# Residue changes in a minibinder for a SitI3 family protein from Paenibacillus

## Sequences

The target is a SitI3 family protein from Paenibacillus; the sequence used may be a single domain of it. The binder is a minibinder of 70 residues.

Target sequence: MRIDETIGQLGFSIALIDTSDNPFGYESKFLSSDFKYNQSLNFRLDNDWDSIEGTKNILMVVFDIIDSTDSNFLFLHNDNECFYRVGGFLKINNEEGFWNRAEYRTFIETRDYQEMQ

Starting binder sequence: MSRLLRALIRFFRSSDDDDGSEARQAIIRSLQRSENDPEYRERFRRRRRRRRRRGFDDFDNEFEFDLDFD

In silico complex, binder last:
């Protein structure tokens, strides 16, 4: 069918999902309680784009948003909890090596963060 | 319209000058479509709650950014 505009520009498709009516949170491996959220941005990489470039573009969007707001958040790649902010503290998880790529790691190197256990 | 979408539209409207404007407008249109098109939203239905992987179609293609926005 037709290609989403963001695919041609950025290599991903994106949707905003309002979850305010959903009583469930995300069952995190790292947080002491479920992570409650009311908005979700869902991204899907296009198979025909360079996945590294598409992921960099996703991260640019994500970091623009987290720099524009104080909201708590959780960022997932598939089922991997890559990083989150709770109580104003940014924590990253590198158990699966997501941040080993220099192209991704550069987004967090200029910020104060702690490693997740 | 959700409050996050309004905030994003306002934020993107104040950024400019370079060729990123087309990409930002494409993002805004996709987010607006998310509110108005249930079939579009269904393309992004999450499978994580069901904990199910489907062959090779699930490797490393999906990201989710969950916010407690207020």
């Amino acid at each position: 069918m037709r290609i989403d505009e963001t695919i041609g520009q950025l290599g991903f498709s994106i949707a905003l999902i309002d979850t305010s009516d959903n009583p469930f949170g995300y069952e995190s491996k790292f947080l002491s309680s479920d992570f409650k959220y009311n908005q979700s941005l869902n991204f899907r990489l296009d198979n025909d784009w360079d996945s590294i470039e598409g992921t960099k573009n996703i991260l640019m969007v994500v970091f623009d948003i987290i720099d524009s707001t104080d909201s708590n958040f959780l960022f997932l790649h598939n089922d991997n909890e890559c990083f989150y902010r709770v109580g104003g503290f940014l924590k990253i998880n590198n158990e699966e090596g997501f941040w080993n790529r220099a192209e991704y790691r550069t987004f967090i190197e200029t910020r104060d963060y702690q490693e997740m256990q | 319209m959700s409050r996050l979408l309004r905030a994003l539209i306002r934020f993107f409207r104040s950024s400019d000058d370079d060729d990123g404007s087309e990409a930002r407008q494409a993002i805004i249109r996709s987010l607006q479509r998310s509110e108005n098109d249930p079939e579009y939203r269904e393309r992004f239905r999450r499978r994580r709650r069901r904990r199910r992987r489907r062959g090779f179609d699930d490797f490393d293609n999906e990201f989710e950014f969950d916010l407690d926005f207020d």

All structures here are computed, and each effect is inferred by comparing a structure prediction model's scores for the interfaces; nothing was measured. Each candidate is compared with the reference, meaning the best design up to that point, and replaces it only if predicted to bind better.

## The site

The modelled binder has three helices followed by a strand. The strand, residues 62 to 67, pairs backbone to backbone with two stretches of the target, N38 to L45 on one side and L74 to N78 on the other. F63 and F65 point into a nonpolar pocket lined by L41, L45, I58, V62, F73 and F75. Helix 1 lies near Q39, D64 and I65. Helix 2 meets the target's E5, L10 and L16, and helix 3 runs along the target strand from S13 to D18. The target surface is mixed: a greasy core, acidic D4, E5 and D64, and basic R44 near the binder's E62.

## L4V with N61K

Annotation for L4V with N61K: predicted affinity-neutral, so the reference stays. L4, in helix 1, touches the target's Q39, and V4 still does. In the loop before the strand, N61 shares backbone hydrogen bonds with L45 and bonds to N47; K61 loses both and only grazes H77 and N78. The retained contact at Q39 may help explain the small net effect.

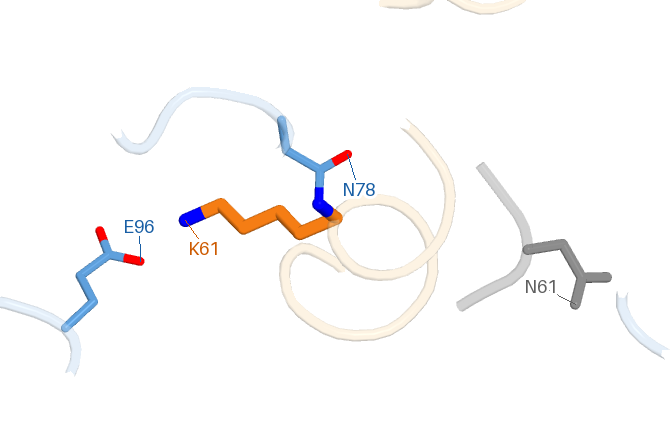
Close-up of N61K, with the old binder laid onto the new pose, the old side chain gray, the new one orange, and target residues N78 and E96 blue. Each close-up shows one of several predicted models, with close polar atoms joined by dashes; the description keeps to bonds found in a majority of the models.

## A23M with E62R

The A23M and E62R variant, set against the reference, is predicted to be an equivalent binder and is not carried forward. On helix 2, A23 touches L10; M23 also reaches Q9. On the strand, E62 forms a salt bridge with R44, whereas R62 places like charge beside it. The backbone bonds to N78 persist, which may cushion the lost charge pairing.

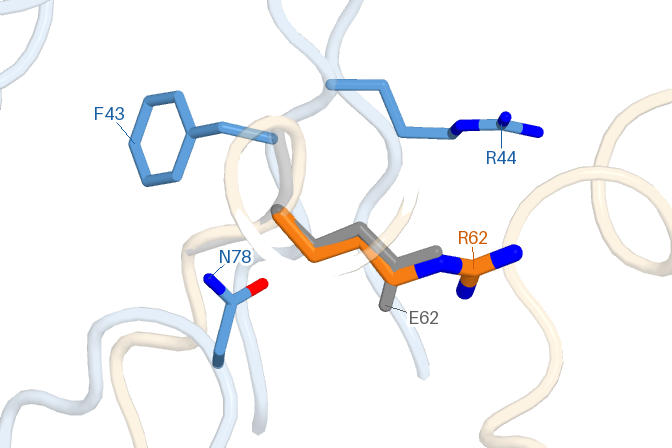
Close-up of E62R near target residues F43, R44 and N78.

## I27G with D60H

It is binding to the target that is assessed for I27G with D60H, and this candidate is predicted to bind far less strongly than the reference, which stays. I27, on helix 2, rests on L10; G27 has no side chain to do so and only skims T6. D60, in the loop, gives up its backbone bond to H77 as histidine. Loss of nonpolar contact at L10 is a plausible cause, but the two changes are not separated.

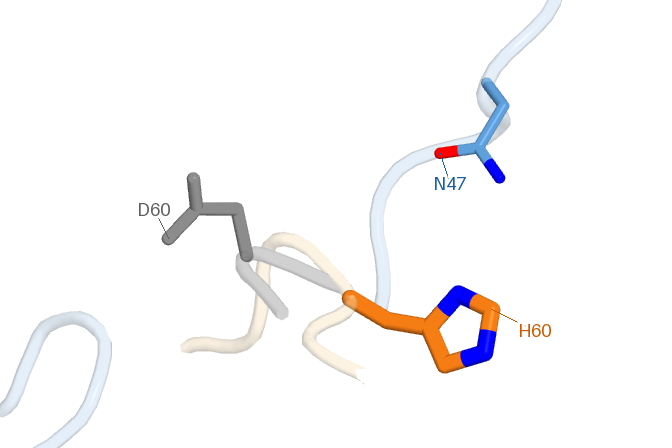
Close-up of D60H, with the old binder laid onto the new pose and target residue N47 drawn.

## A23N with D66M

If A23N and D66M were made, binding would probably be untouched; the reference stays. N23 keeps the contact with L10. On the strand, D66 touches Y37 and hydrogen-bonds to S40. M66 loses that bond but spreads over Y26, Y37, L74 and L76, and the backbone pairing with L74 holds. New nonpolar contact may offset the lost polar one.

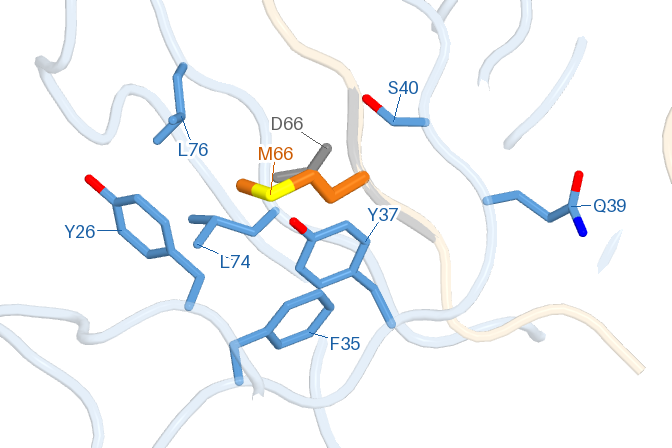
Close-up of D66M among target residues Y26, F35, Y37, Q39, S40, L74 and L76.

## E64F with F65L

The affinity conferred by E64F with F65L is predicted to exceed that of the reference, and the pair is carried forward. E64, on the strand, lies against L76; F64 keeps that contact and adds N42. L65 retains every neighbor of F65, including L41, V62 and F73. Both backbone pairings remain. A nonpolar ring in place of a charge beside L76 is a reasonable explanation, though the pair was tested only together.

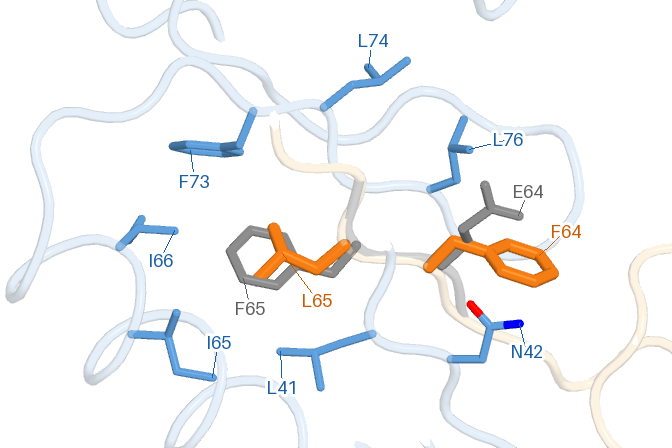
Close-up of F65L and E64F among target residues L41, N42, I65, I66, F73, L74 and L76.

## Y40A with E62D

Annotation for Y40A with E62D: predicted affinity-neutral, leaving the reference in place. The side chain of Y40, on helix 3, hydrogen-bonds to the backbone of I14 and touches A15. A40 loses both and merely brushes I17. D62 is shorter than E62 but keeps the salt bridge with R44 and the backbone bonds to N78. The preserved charge pairing may account for the tolerance at 62.

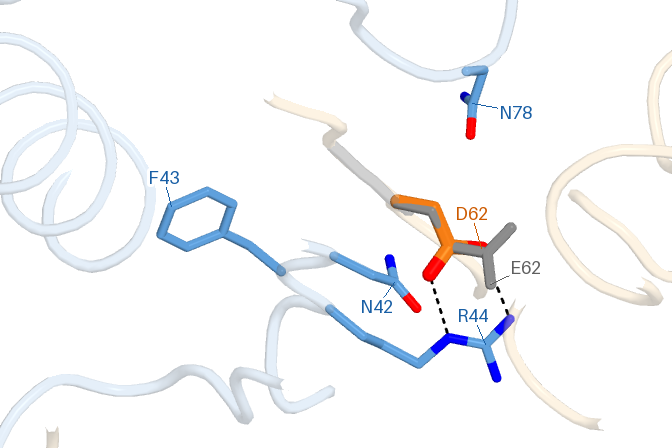
Close-up of E62D near target residues N42, F43, R44 and N78.

## F63M with L65V

The F63M and L65V variant, set against the reference, is predicted to be an equivalent binder, and the reference stays. F63 fills the pocket formed by F43, L45, T55, I58, F75, H77 and F98. M63 loses F43 and F98 but keeps the rest. V65 still meets V62, F73 and F75 while losing L41, I65 and I66. Both replacements remain nonpolar, which probably suits the pocket despite the thinner contact.

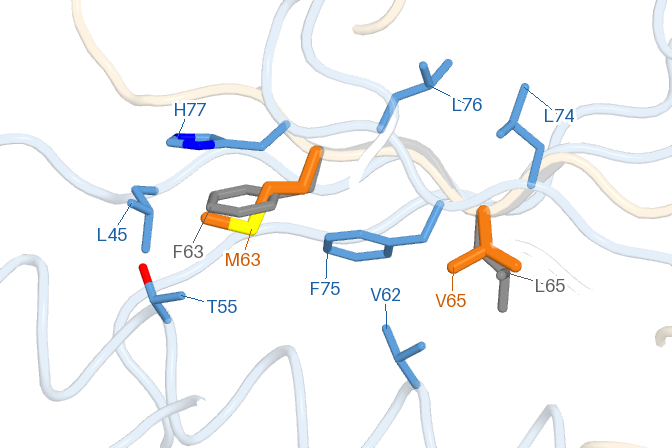
Close-up of F63M and L65V among target residues L45, T55, V62, L74, F75, L76 and H77.

## E22D with Y40W

For the E22D and Y40W candidate, binding to the target is predicted to be weaker than for the reference, which stays. E22, on helix 2, hydrogen-bonds to Q9; the shorter D22 only grazes it. W40 keeps A15 but loses the bond to the backbone of I14. Y40A lost that same bond at no predicted cost, so its absence alone is a poor explanation. Tryptophan's bulk may fit badly, or E22D may contribute.

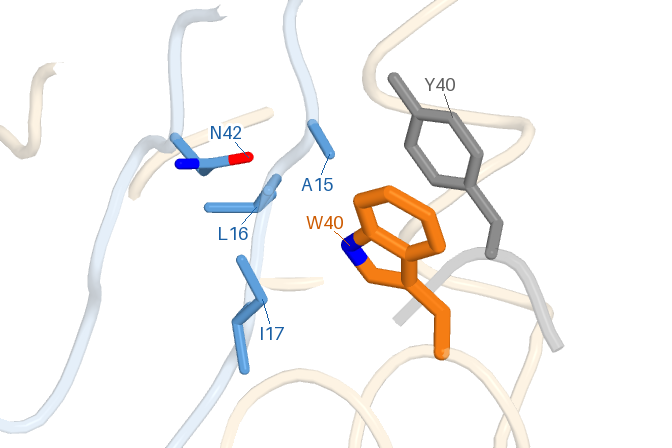
Close-up of Y40W, with the old binder laid onto the new pose, near target residues A15, L16, I17 and N42.

## S30T with L67Q

If S30T and L67Q were made, binding would probably be compromised, so the reference is kept. On helix 2, S30 hardly meets the target, while T30 touches T6 and I14. On the strand, Q67 keeps the backbone pairing with N38 and Q39 and adds contact with F73. Extra contact thus brings no predicted gain; a polar amide beside an aromatic ring may be a poor match.

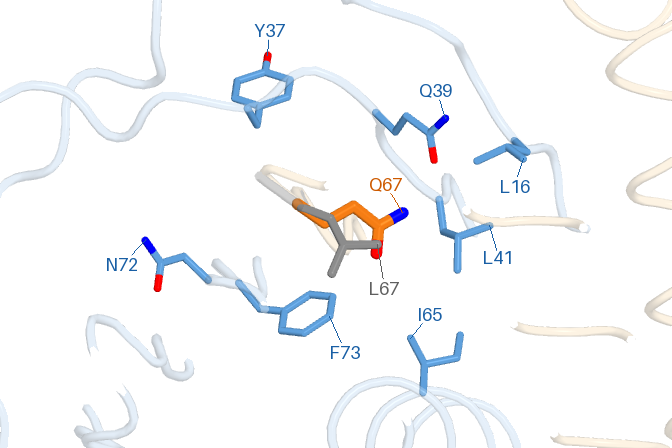
Close-up of L67Q among target residues L16, Y37, Q39, L41, I65, N72 and F73.

## F11H with R51Y

The affinity conferred by F11H with R51Y is predicted to exceed that of the reference, so both changes are carried forward. F11, on helix 1, sits against D64 and S68. H11 keeps those contacts and adds a hydrogen bond to D64. On helix 3, R51 has no steady partner, and Y51 just grazes R44. The new polar link to acidic D64 is the likelier source of the gain, but the changes were not separated.

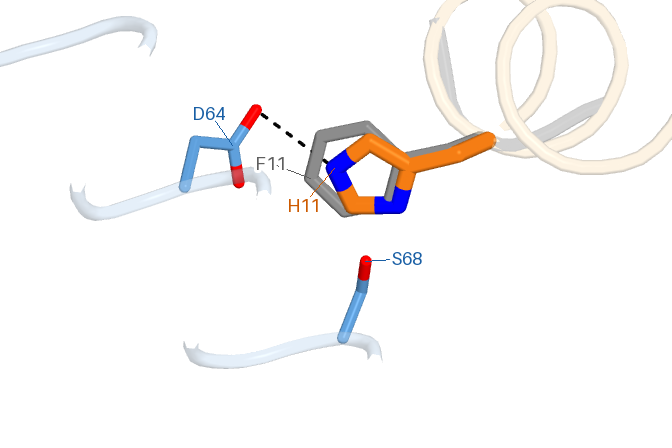
Close-up of F11H near target residues D64 and S68.

## F56G with L67I

Annotation for F56G with L67I: predicted affinity-neutral, and the reference is unchanged. F56, in the loop after helix 3, touches N78 and D79; G56 touches nothing steadily. I67 keeps the backbone pairing with N38 and Q39. Leucine and isoleucine are close in size and equally nonpolar, which fits the small effect at 67.

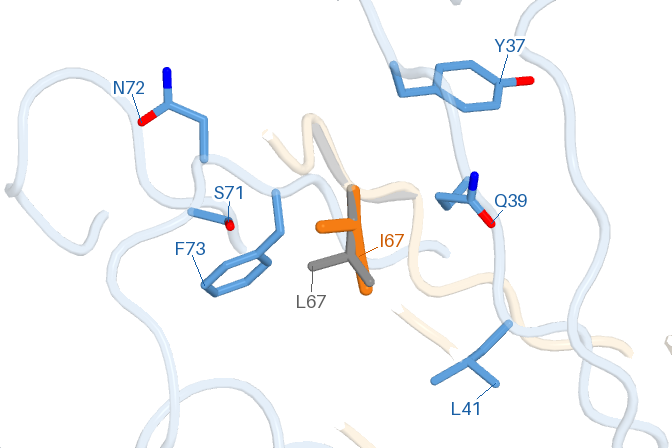
Close-up of L67I among target residues Y37, Q39, L41, S71, N72 and F73.

## E22R with F59L

The E22R and F59L variant, set against the reference, is predicted to be an equivalent binder and is set aside. E22 hydrogen-bonds to Q9, whereas R22 only skims E5 and Q9. In the loop, F59 has no steady contact, while L59 touches N78. One modest contact may simply replace another.

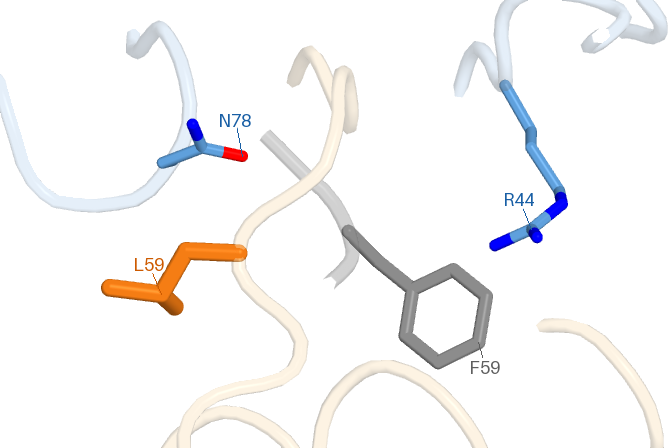
Close-up of F59L near target residues R44 and N78.

## L5Y with E62I

Binding to the target is again what is assessed for L5Y with E62I, and this candidate is predicted to bind more strongly than the reference. It becomes the new one. Y5, on helix 1, touches L16 just as L5 does. I62 gives up the salt bridge with R44 but still lies against that residue and keeps its backbone bonds to N78. The direct contacts do not clearly explain the gain, and the pair was tested only together.

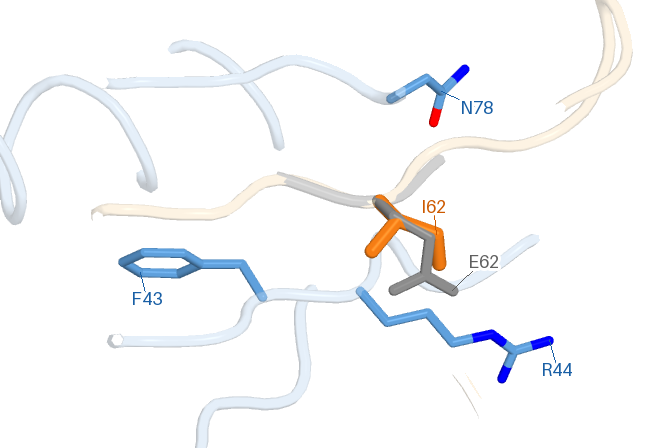
Close-up of E62I near target residues F43, R44 and N78.

## L67I with F69V

If L67I and F69V were made, binding would probably be untouched, and the reference stays. I67 loses contact with F73 but keeps its backbone pairing with N38 and Q39. In the tail, V69 retains its backbone bond to N38 and also touches Q39. Both positions stay nonpolar, consistent with the small effect.

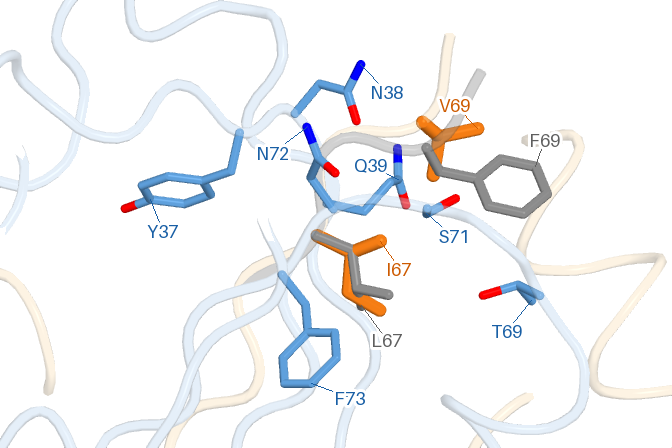
Close-up of L67I and F69V among target residues Y37, N38, Q39, T69, S71, N72 and F73.

## Y40T with F63E

The affinity conferred by Y40T with F63E is predicted to trail that of the reference by a wide margin, so neither change is kept. Y40 bonds to the backbone of I14, and F63 fills its nonpolar pocket. Neither replacement can be placed reliably in the model, so their new contacts are unknown. A charged glutamate where F63 was buried is the likelier problem, since Y40A was tolerated.

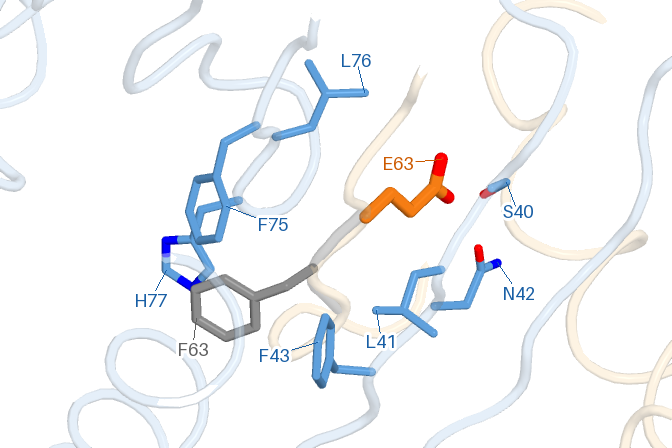
Close-up of F63E among target residues S40, L41, N42, F43, F75, L76 and H77.

## R45F with D58E

Annotation for R45F with D58E: predicted affinity-reducing, so the reference stays. The side chain of R45, on helix 3, hydrogen-bonds to the backbone of D18 and lies against I17. F45 keeps I17 but cannot make the bond. Position 58, in the loop, has no steady contact either way, so the lost polar link at 45 is the more plausible cause.

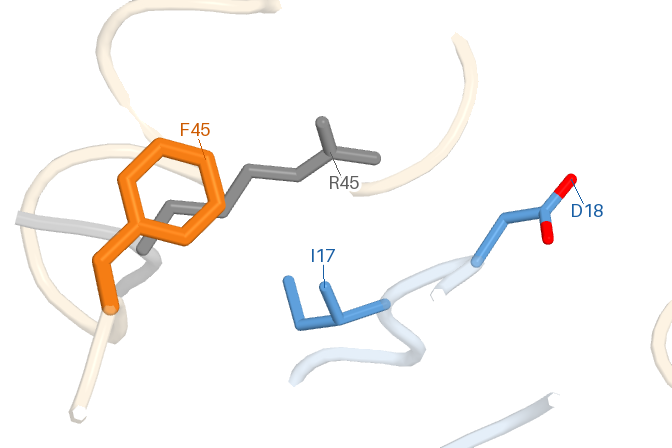
Close-up of R45F near target residues I17 and D18.

## L8Q with F69M

The L8Q and F69M variant, set against the reference, is predicted to be a far weaker binder and is not carried forward. L8, on helix 1, rests on I65; Q8 only grazes D64. M69 keeps the backbone bond to N38 and gains Q39, much as V69 did. Suspicion therefore falls on placing a polar side chain opposite I65, though F69M is not cleared.

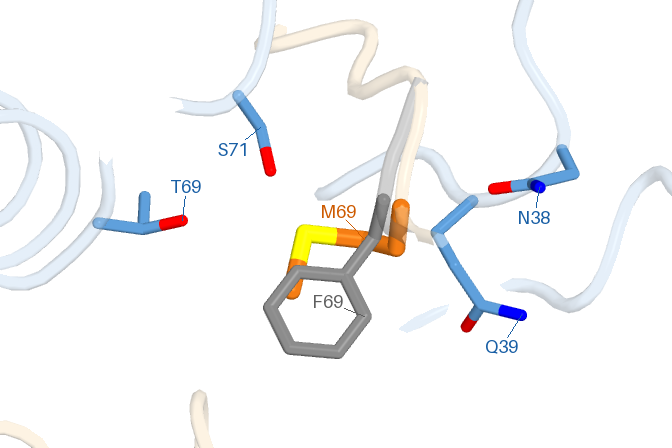
Close-up of F69M near target residues N38, Q39, T69 and S71.

## F56R with L67R

The F56R and L67R candidate is predicted to bind far less strongly than the reference, which remains in place. R56 loses the contacts with N78 and D79. R67 loses F73 and the backbone pairing with N38 and Q39, touching Y37 and N38 instead, and the whole pose shifts. F56G also lost the loop contacts without predicted cost, so a charge at 67 is the likelier fault.

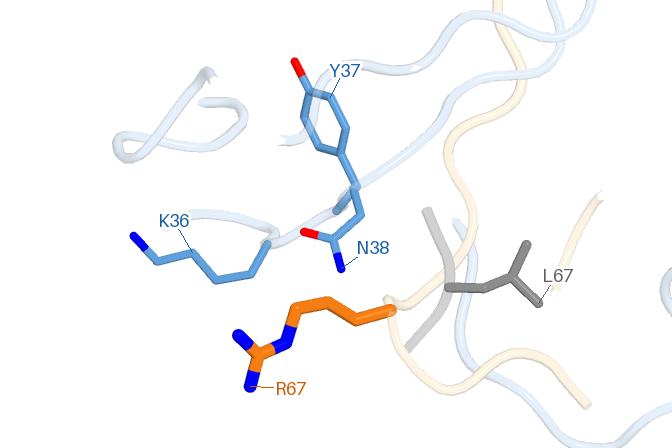
Close-up of L67R, with the old binder laid onto the new pose, near target residues K36, Y37 and N38.

## The final design

The overall best is the starting design with L5Y, F11H, R51Y, E62I, E64F and F65L. It is predicted to bind far more strongly than the start, and its modelled interface is confident.

Final binder sequence: MSRLYRALIRHFRSSDDDDGSEARQAIIRSLQRSENDPEYRERFRRRRRRYRRRGFDDFDNIFFLDLDFD

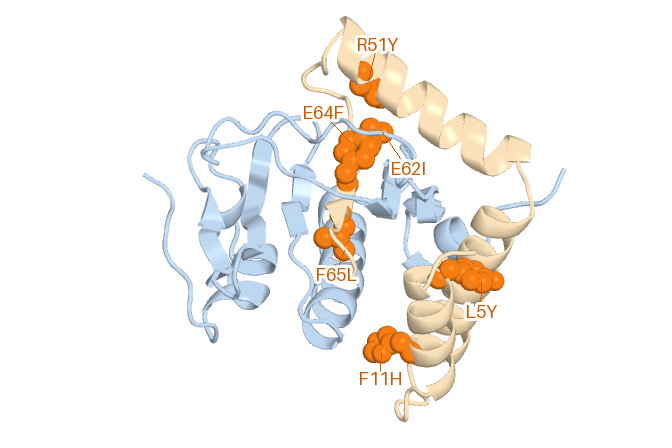
The whole final complex, with the target pale blue, the binder pale orange, and the side chains that differ from the start shown as orange spheres.

## What this target wants from a binder

The predictions favor a strand that pairs with both target stretches and presents nonpolar side chains. Position 63 wants a large nonpolar residue: phenylalanine is kept, methionine appears tolerated, and glutamate coincides with a large loss. Position 65 accepts leucine or valine. At 67, leucine and isoleucine serve equally, while glutamine and especially arginine appear in weaker candidates. Phenylalanine at 64 and isoleucine at 62 belong to improved pairs, so their individual shares are unknown; the salt bridge from 62 to R44 seems dispensable.

On the helices, nonpolar side chains at 8 and 27 are favored opposite I65 and L10, since the glutamine and glycine versions coincide with large losses. Histidine at 11 suits acidic D64, and arginine at 45 suits the backbone of D18. Position 40 tolerates alanine, but tryptophan is best avoided. Most changes were tested in pairs, so these remain leanings of the model, and whether any of these designs binds is unknown.